A histidine on a target helix, just past a loop of two valines and a serine, marks the site studied here. The target is an excisionase family DNA-binding protein from Bacteroidota, and the binder is a 74-residue helical minibinder. All structures and outcomes described here are computed, not measured.

Target sequence: MADGRTVQITSFSKEMSTQEAAELLVVSRSHLVKLLEMGKIPYRKVGAHRRVLLEDVRKYEITLRKIRKKTLDKLSREAQEIGLGY

Starting binder sequence: SIEEIIEKLERVVEISGSPTVKAALEKALAAGASVDDLMDAMDFMMQYLYRQGKRTPEDRAIFNEADRLLEAEQ

In silico complex, binder last:
Amino acid sequence: MADGRTVQITSFSKEMSTQEAAELLVVSRSHLVKLLEMGKIPYRKVGAHRRVLLEDVRKYEITLRKIRKKTLDKLSREAQEIGLGY
Amino acid sequence: SIEEIIEKLERVVEISGSPTVKAALEKALAAGASVDDLMDAMDFMMQYLYRQGKRTPEDRAIFNEADRLLEAEQ
Repeated sequence: MADGRTVQITSFSKEMSTQEAAELLVVSRSHLVKLLEMGKIPYRKVGAHRRVLLEDVRKYEITLRKIRKKTLDKLSREAQEIGLGY
Repeated sequence: SIEEIIEKLERVVEISGSPTVKAALEKALAAGASVDDLMDAMDFMMQYLYRQGKRTPEDRAIFNEADRLLEAEQ
């Protein structure tokens, strides 16, 4: 009787690469790596690679959405003022 | 080079025809066009065009090339 297999449900611990995380957040991989190095998103190293959890990426997405809205509002006003034909 | 990155991002501004995309590049140029400035501008352009439903294969190719050039500058 040698069947000691453990069934693991992996949906609770989904990991992804920096490229996959960058695509999910719609940022460049260079920017994603910067966020990891600044400590904005938790990560672990597996050899030379960085891995992030889906849940941590989703959590940061909430923060990023707020930042992007503020930046968009500011740039849209400035673009209109810069292009003034008033 | 920094000049090449700027050229790629100017190309995106032209293709988009968007004052907001243009303003993002102009902000980076006014700040001094450092690697970080251009990275911030590119990331904003990528997200903005995605949210507008205007991402194209041409824009994606240009952004990928600009990202490679940014990595080489670091």

Binder helix 3 supplies most of the starting interface. Its D43 hydrogen bonds to that histidine, H31, and to target S28, while its M46, Q47 and Y50 line the target's V26–S28 loop. Binder F44 rests on a helical patch formed by target T71, L72 and L75. From binder helix 4, D67 and E71 reach target S30 and R29, respectively. Each mutant is made from, and compared with, the best design so far, called the working design.

## Mutant 1

Applied to the working design, D40N+K54L+T56S+D67N is predicted to disfavor binding. Binder D67 originally hydrogen bonds to target S30, whereas D40 only grazes target K34 and loop residues K54 and T56 make no lasting contact. A neutral amide at 67 may be a poorer acceptor for the serine hydroxyl, but the mutant has no reliable bound position in which to check this. The starting design is kept.

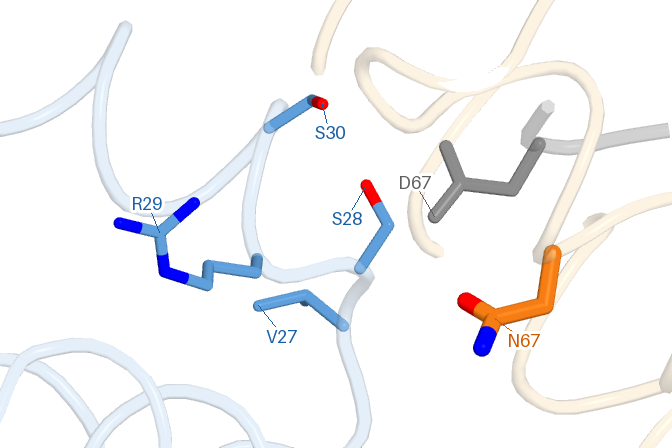
D67N beside target S28, R29 and S30, with the old side chain gray, the new one orange and target residues blue. Throughout, dashed lines are the polar contacts of just the one model drawn; the description keeps to bonds found in a majority of the models.

## Mutant 2

M39A+D43T+F44E+Q47R probably impairs binding, according to the prediction. All four changes affect the contact face of helix 3, and no dependable complex emerges. F44E puts a charge where a ring lay against target L72 and L75, and Q47R places a cation near target R68. Either could be costly, as could shortening the side chains beside target H31.

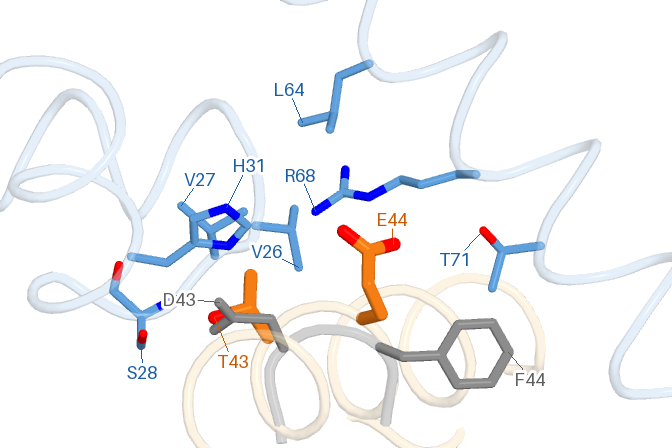
D43T and F44E, overlaid on the earlier design's pose, with target S28, H31, R68 and T71.

## Mutant 3

If D36K+M42Y+M46F+N64R is introduced, the working design is expected to remain the better binder. Binder D36 forms a salt bridge with target K34, which a lysine would turn into a repulsive pairing. Binder M46 lies against target V27 and S28, with M42 at the margin, and rigid rings may fit there less well than flexible methionines. The mutant's placement is uncertain, so neither explanation is established.

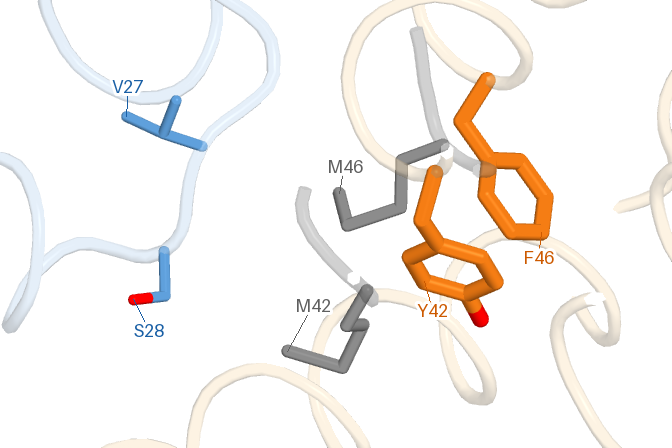
M46F and M42Y near target V27 and S28.

## Mutant 4

The binder is altered by A24V+M39H+D43N+D67N, and its predicted grip on the target loosens. Binder M39, D43 and D67 all engage the target stretch from S28 to H31, while A24 only brushes target L75. Much of the chemistry facing that stretch changes at once. With no trustworthy bound arrangement, the loss cannot be assigned to one change.

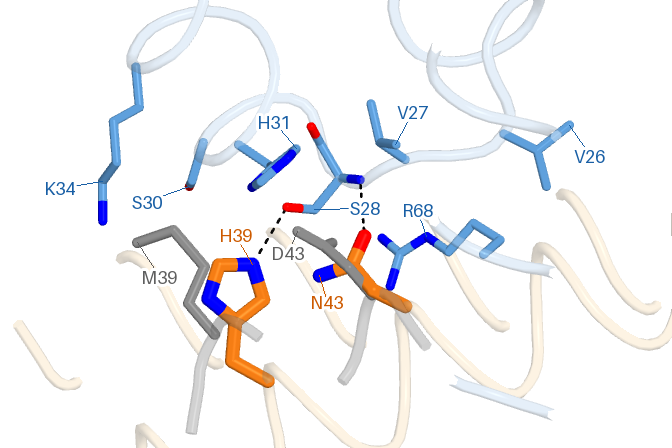
D43N and M39H near target S28, S30, H31 and K34.

## Mutant 5

In the working design, D40E+F44A+M46V+R60E is computed to disfavor binding. F44A removes the ring covering target T71, L72 and L75. M46V shortens the side chain against target V27 and S28 and brings a β-branched residue into a helix. Reduced nonpolar contact is a plausible cause, although the new contacts are unresolved.

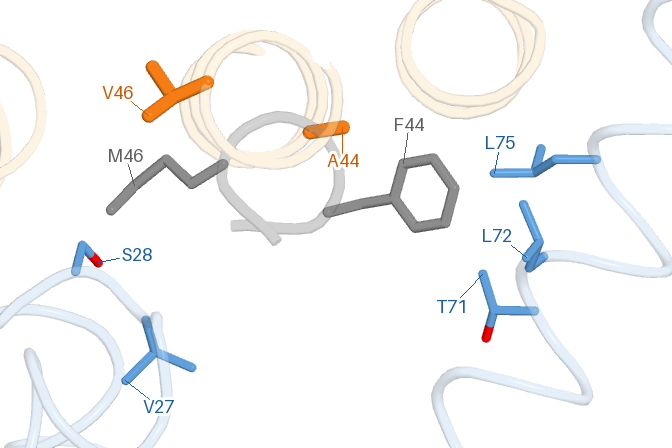
F44A and M46V, overlaid on the earlier design's pose, with target V27, S28, T71, L72 and L75.

## Mutant 6

D43N+M46F probably weakens binding, as modelled. Both original residues sit on helix 3 against target V27 and S28. Asparagine preserves the size of aspartate and can still hydrogen bond, whereas phenylalanine is broader and stiffer than methionine. Crowding at the loop is therefore possible, but the mutant has no settled placement and the two changes are not separated.

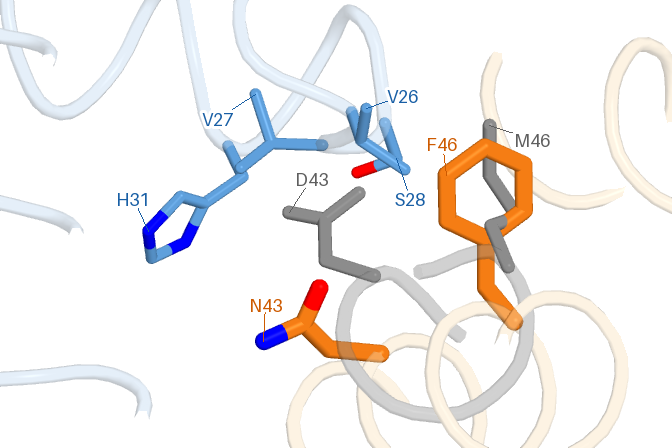
D43N and M46F beside target V26, V27, S28 and H31.

## Mutant 7

If A23R+Q47R goes ahead, the working design is predicted to stay the stronger binder. The small A23 on binder helix 2 touches target L75, and binder Q47 lies between target V26 and R68. Arginine would bring bulk and charge to the leucine in one case and a like charge to R68 in the other. Both mismatches are inferred, since no clear binding mode results.

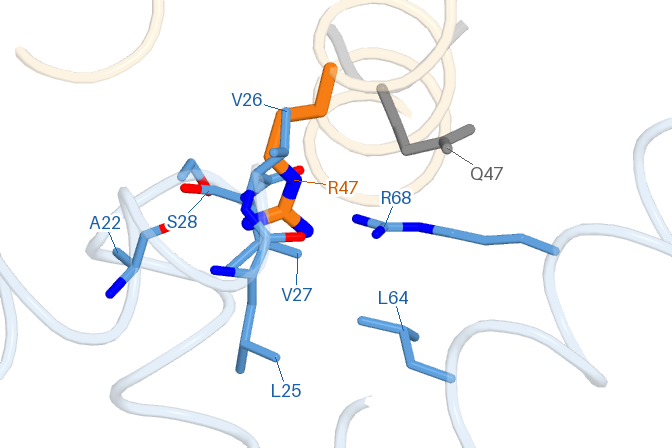
Q47R, overlaid on the earlier design's pose, with target V26, L64 and R68.

## Mutant 8

The binder receives T20R+K27E+D40W+F44V, and its modelled hold on the target slackens. Binder K27 and F44 both lean on target L75, with T20 at the edge of the same patch. Valine probably covers less of this surface than phenylalanine, and tryptophan at 40 adds bulk near target K34. The mutant cannot be placed reliably.

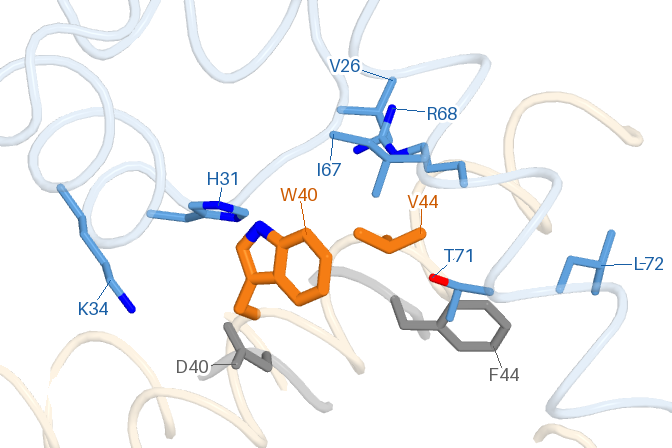
F44V and D40W, overlaid on the earlier design's pose, with target H31, K34, T71 and L72.

## Mutant 9

Applied to the working design, Q47P+E71H is expected to disfavor binding. Proline lacks a backbone amide hydrogen and may distort helix 3 where it meets target V26 and R68. E71H also removes the charge that pairs with target R29. The bound arrangement is unresolved, and the starting sequence remains the working design.

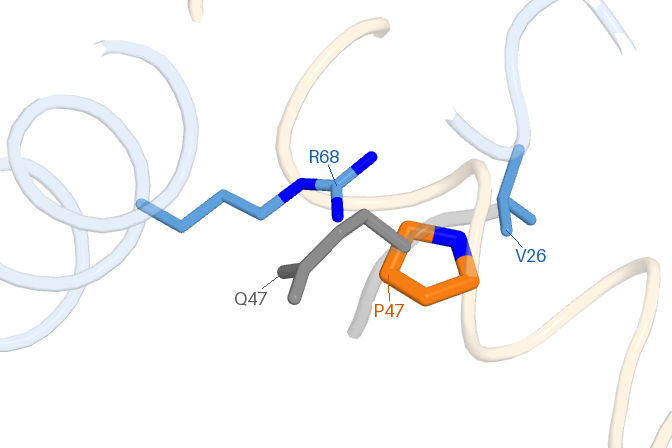
Q47P near target V26 and R68.

## Mutant 10

K27V+M39Q+F44Y+Y50L is predicted to impair binding. The original residues contact target L75 (binder K27 and F44), S30 and H31 (binder M39), and V26 (binder Y50). The replacements are shorter at 27 and 50 and more polar at 39 and 44, which may erode packing across the site. No credible complex is available to single one out.

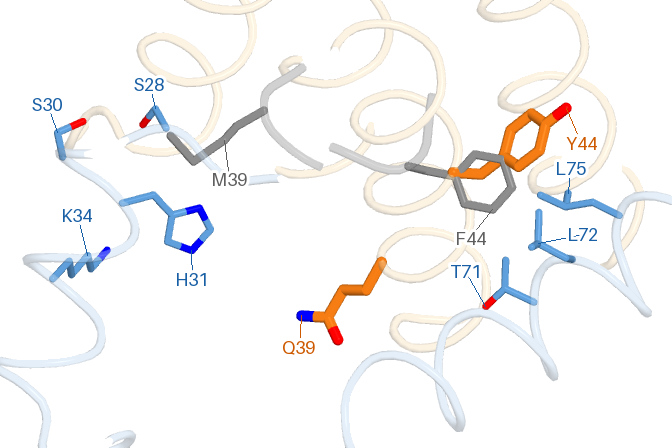
F44Y and M39Q with target S30, H31, T71, L72 and L75.

## Mutant 11

If Y50F+R51N is introduced, the working design is predicted to be outperformed as a binder. F50 keeps the tyrosine's contact with target V26, so that contact does not require the hydroxyl. Binder R51 sits close to target R65, whereas N51 makes no persistent contact. Relief of charge repulsion is a reasonable explanation, though the less polar ring may contribute. This mutant becomes the working design.

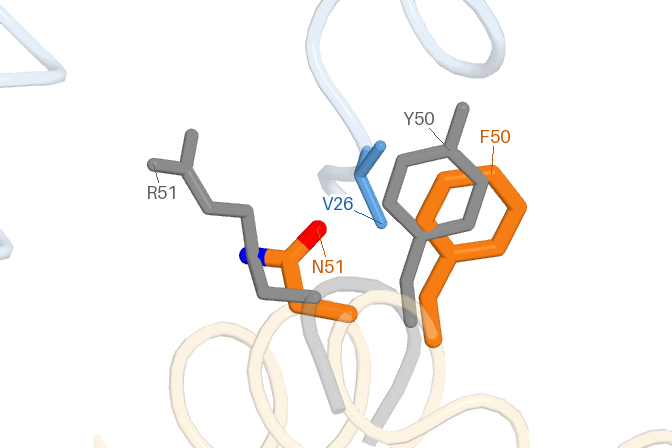
Y50F and R51N near target V26.

## Mutant 12

The binder is altered by F50Y+D67N, which loosens its computed grip. The first change restores the hydroxyl on the ring beside target V26. The second neutralizes D67, which in the working design hydrogen bonds to both target S28 and S30. A carboxylate may suit these serines better, but the mutant's position is uncertain and the reversion may share the cost.

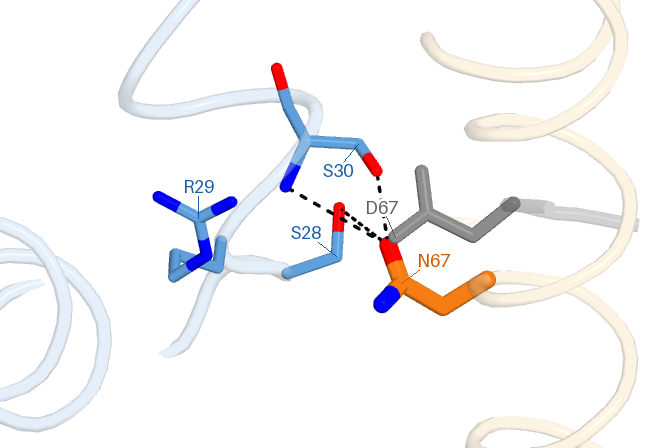
D67N beside target S28, R29 and S30.

## Mutant 13

In the working design, K27Q+F44K is predicted to disfavor binding strongly. Both original side chains touch target L75, and F44 also covers target T71 and L72. Lysine at 44 offers no flat ring and carries a charge that is costly to bury near target R68. This is the likelier cause, although no reliable complex supports it directly.

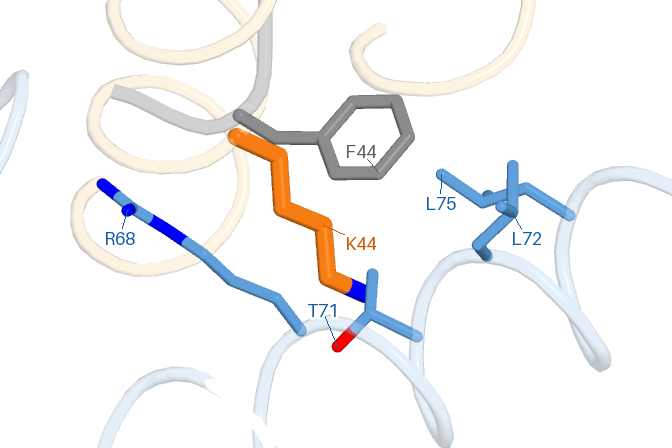
F44K, overlaid on the earlier design's pose, with target R68, T71, L72 and L75.

## Mutant 14

D36S+F44L+F50N+D67Y probably impairs binding, by prediction. S36 loses the salt bridge to target K34, and N50 loses contact with target V26. L44 touches target R68, T71 and L72 but no longer L75. Y67 rests on target V27 and S28 without the aspartate's hydrogen bonds.

Elsewhere, binder D43 and M46 stop packing against target V27, and D43 trades its packing on target H31 for R68. A new hydrogen bond from binder T20 to target S76 apparently does not compensate.

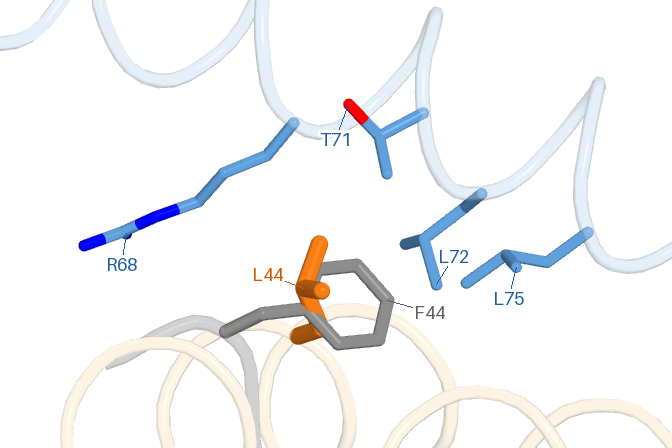
F44L with target R68, T71, L72 and L75.

## Mutant 15

If D43N+Q47M goes ahead, the working design is expected to be far outperformed as a binder. N43 still sits against target V27 and H31 and bonds to the S28 backbone, but loses the hydrogen bonds to the S28 and H31 side chains. M47 stays against target R68 and leaves V26.

These contacts do not explain so large a gain. One possibility is that a neutral amide and a nonpolar methionine are cheaper to remove from water than the residues they replace. D43N also appears in the poorer mutants 4 and 6, so it does not guarantee improvement. Both changes are carried forward.

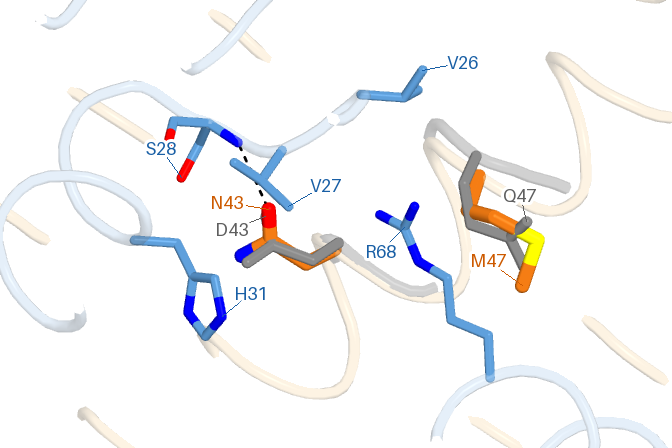
D43N and Q47M with target V26, V27, S28, H31 and R68.

## Mutant 16

The binder receives D40A+F50W, and its predicted grip loosens sharply. D40 only skims target H31 and K34, but its negative charge may complement that lysine at a distance. Tryptophan enlarges the ring against target V26 and may need room that this design does not provide. Without a dependable complex, the cause remains open.

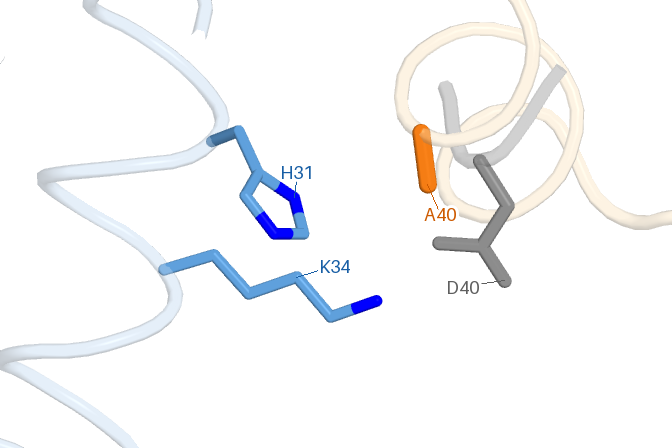
D40A, overlaid on the earlier design's pose, with target H31 and K34.

## Mutant 17

Applied to the working design, M39A+M46N is computed to disfavor binding greatly. A39 no longer reaches target S30 and H31. N46 merely grazes target V26 and V27, where methionine fitted against V27 and S28. Binder D67 also loses its hydrogen bond to the target S30 backbone, suggesting that the methionines together help seat the neighboring polar contacts.

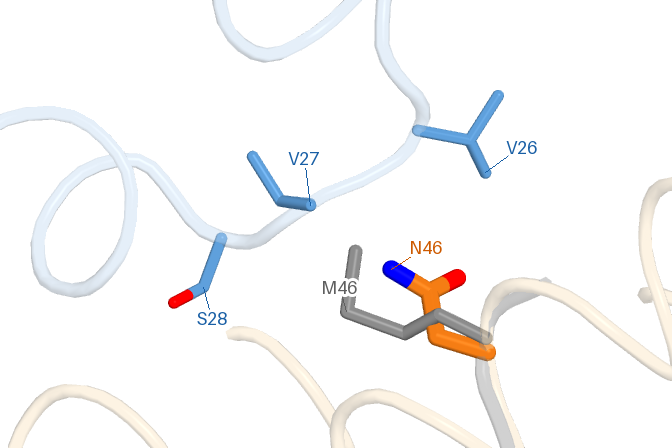
M46N beside target V26, V27 and S28.

## Mutant 18

A33G+M42I+F50W+R55Y probably improves binding, as modelled. W50 keeps the contact with target V26, and Y55 joins it from a binder loop where arginine made no stable contact. G33 stays off the interface, and I42 remains marginal to target S28. The binder shifts, so that M46 also reaches target V26 and M47 gains target T71 and L72, while F44 and Y48 leave L72.

Fuller enclosure of V26 may explain the gain. F50W is shared with the much poorer mutant 16, so the accompanying changes evidently matter. All four changes enter the working design.

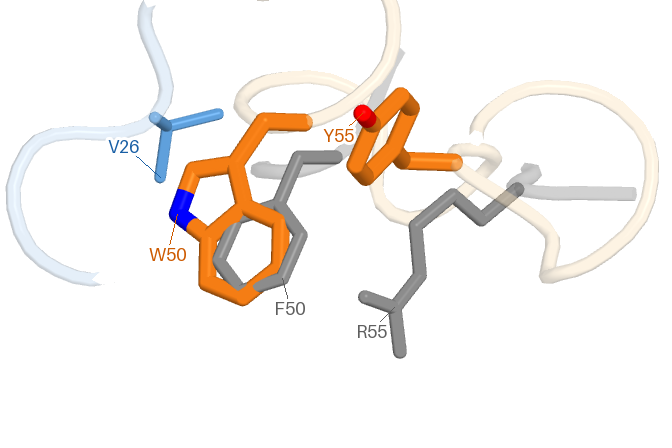
F50W and R55Y near target V26.

## Mutant 19

If M46F+M47Q is introduced, the working design is predicted to remain by far the better binder. M46 now spans target V26, V27 and S28, and M47 spans target R68, T71 and L72. A rigid ring and a polar amide probably follow these surfaces less well, in line with earlier changes at both positions. The mutant has no well-defined binding mode and is not kept.

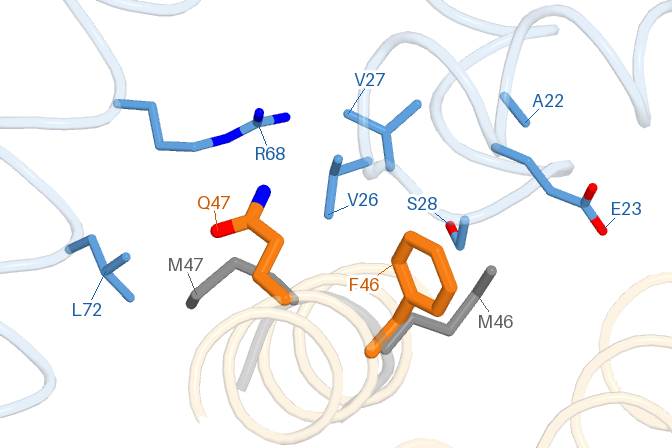
M46F and M47Q with target V26, V27, S28, R68 and L72.

## Final design

The best design overall is mutant 18, which carries A33G+M42I+D43N+Q47M+Y50W+R51N+R55Y relative to the start and is predicted to bind far better.

Final binder sequence: SIEEIIEKLERVVEISGSPTVKAALEKALAAGGSVDDLMDAINFMMMYLWNQGKYTPEDRAIFNEADRLLEAEQ

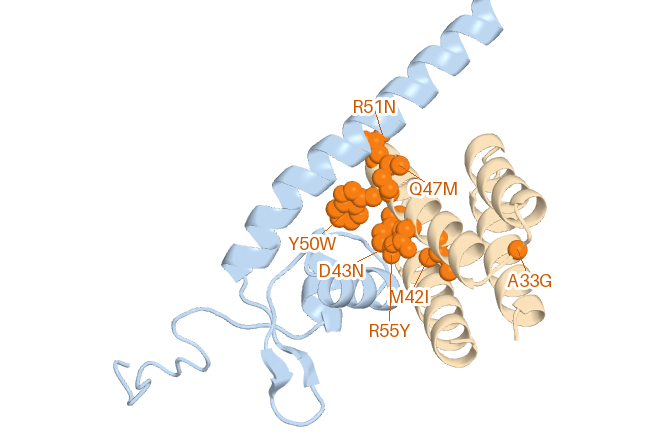
The final complex, with the target pale blue, the binder pale orange and side chains that differ from the start as orange spheres.

## What the target favors

The predictions favor a largely nonpolar helix 3 face that bridges the target's valine loop and its leucine patch. Flexible methionines suit binder positions 39 (against target S30 and H31), 46 (V26 to S28) and 47 (R68, T71 and L72). Binder F44 and Y48 cover target L75, and aromatic side chains at 50 and 55 flank target V26.

The favored polar contacts center on target S28 to H31. Asparagine at binder 43, introduced together with M47, hydrogen bonds to S28. Aspartate at 67 bonds to the R29 and S30 backbone and the S30 hydroxyl, and glutamate at 71 pairs with R29. At 51, a neutral asparagine ends up against target L72.

The predictions argue against arginine at binder 47 or 51, near target R68 and R65, and against proline within helix 3. Every mutant that replaces binder M39, D40, F44, M46 or D67 also fares worse. Because all changes come in groups, these preferences are inferred from combinations rather than established for single residues.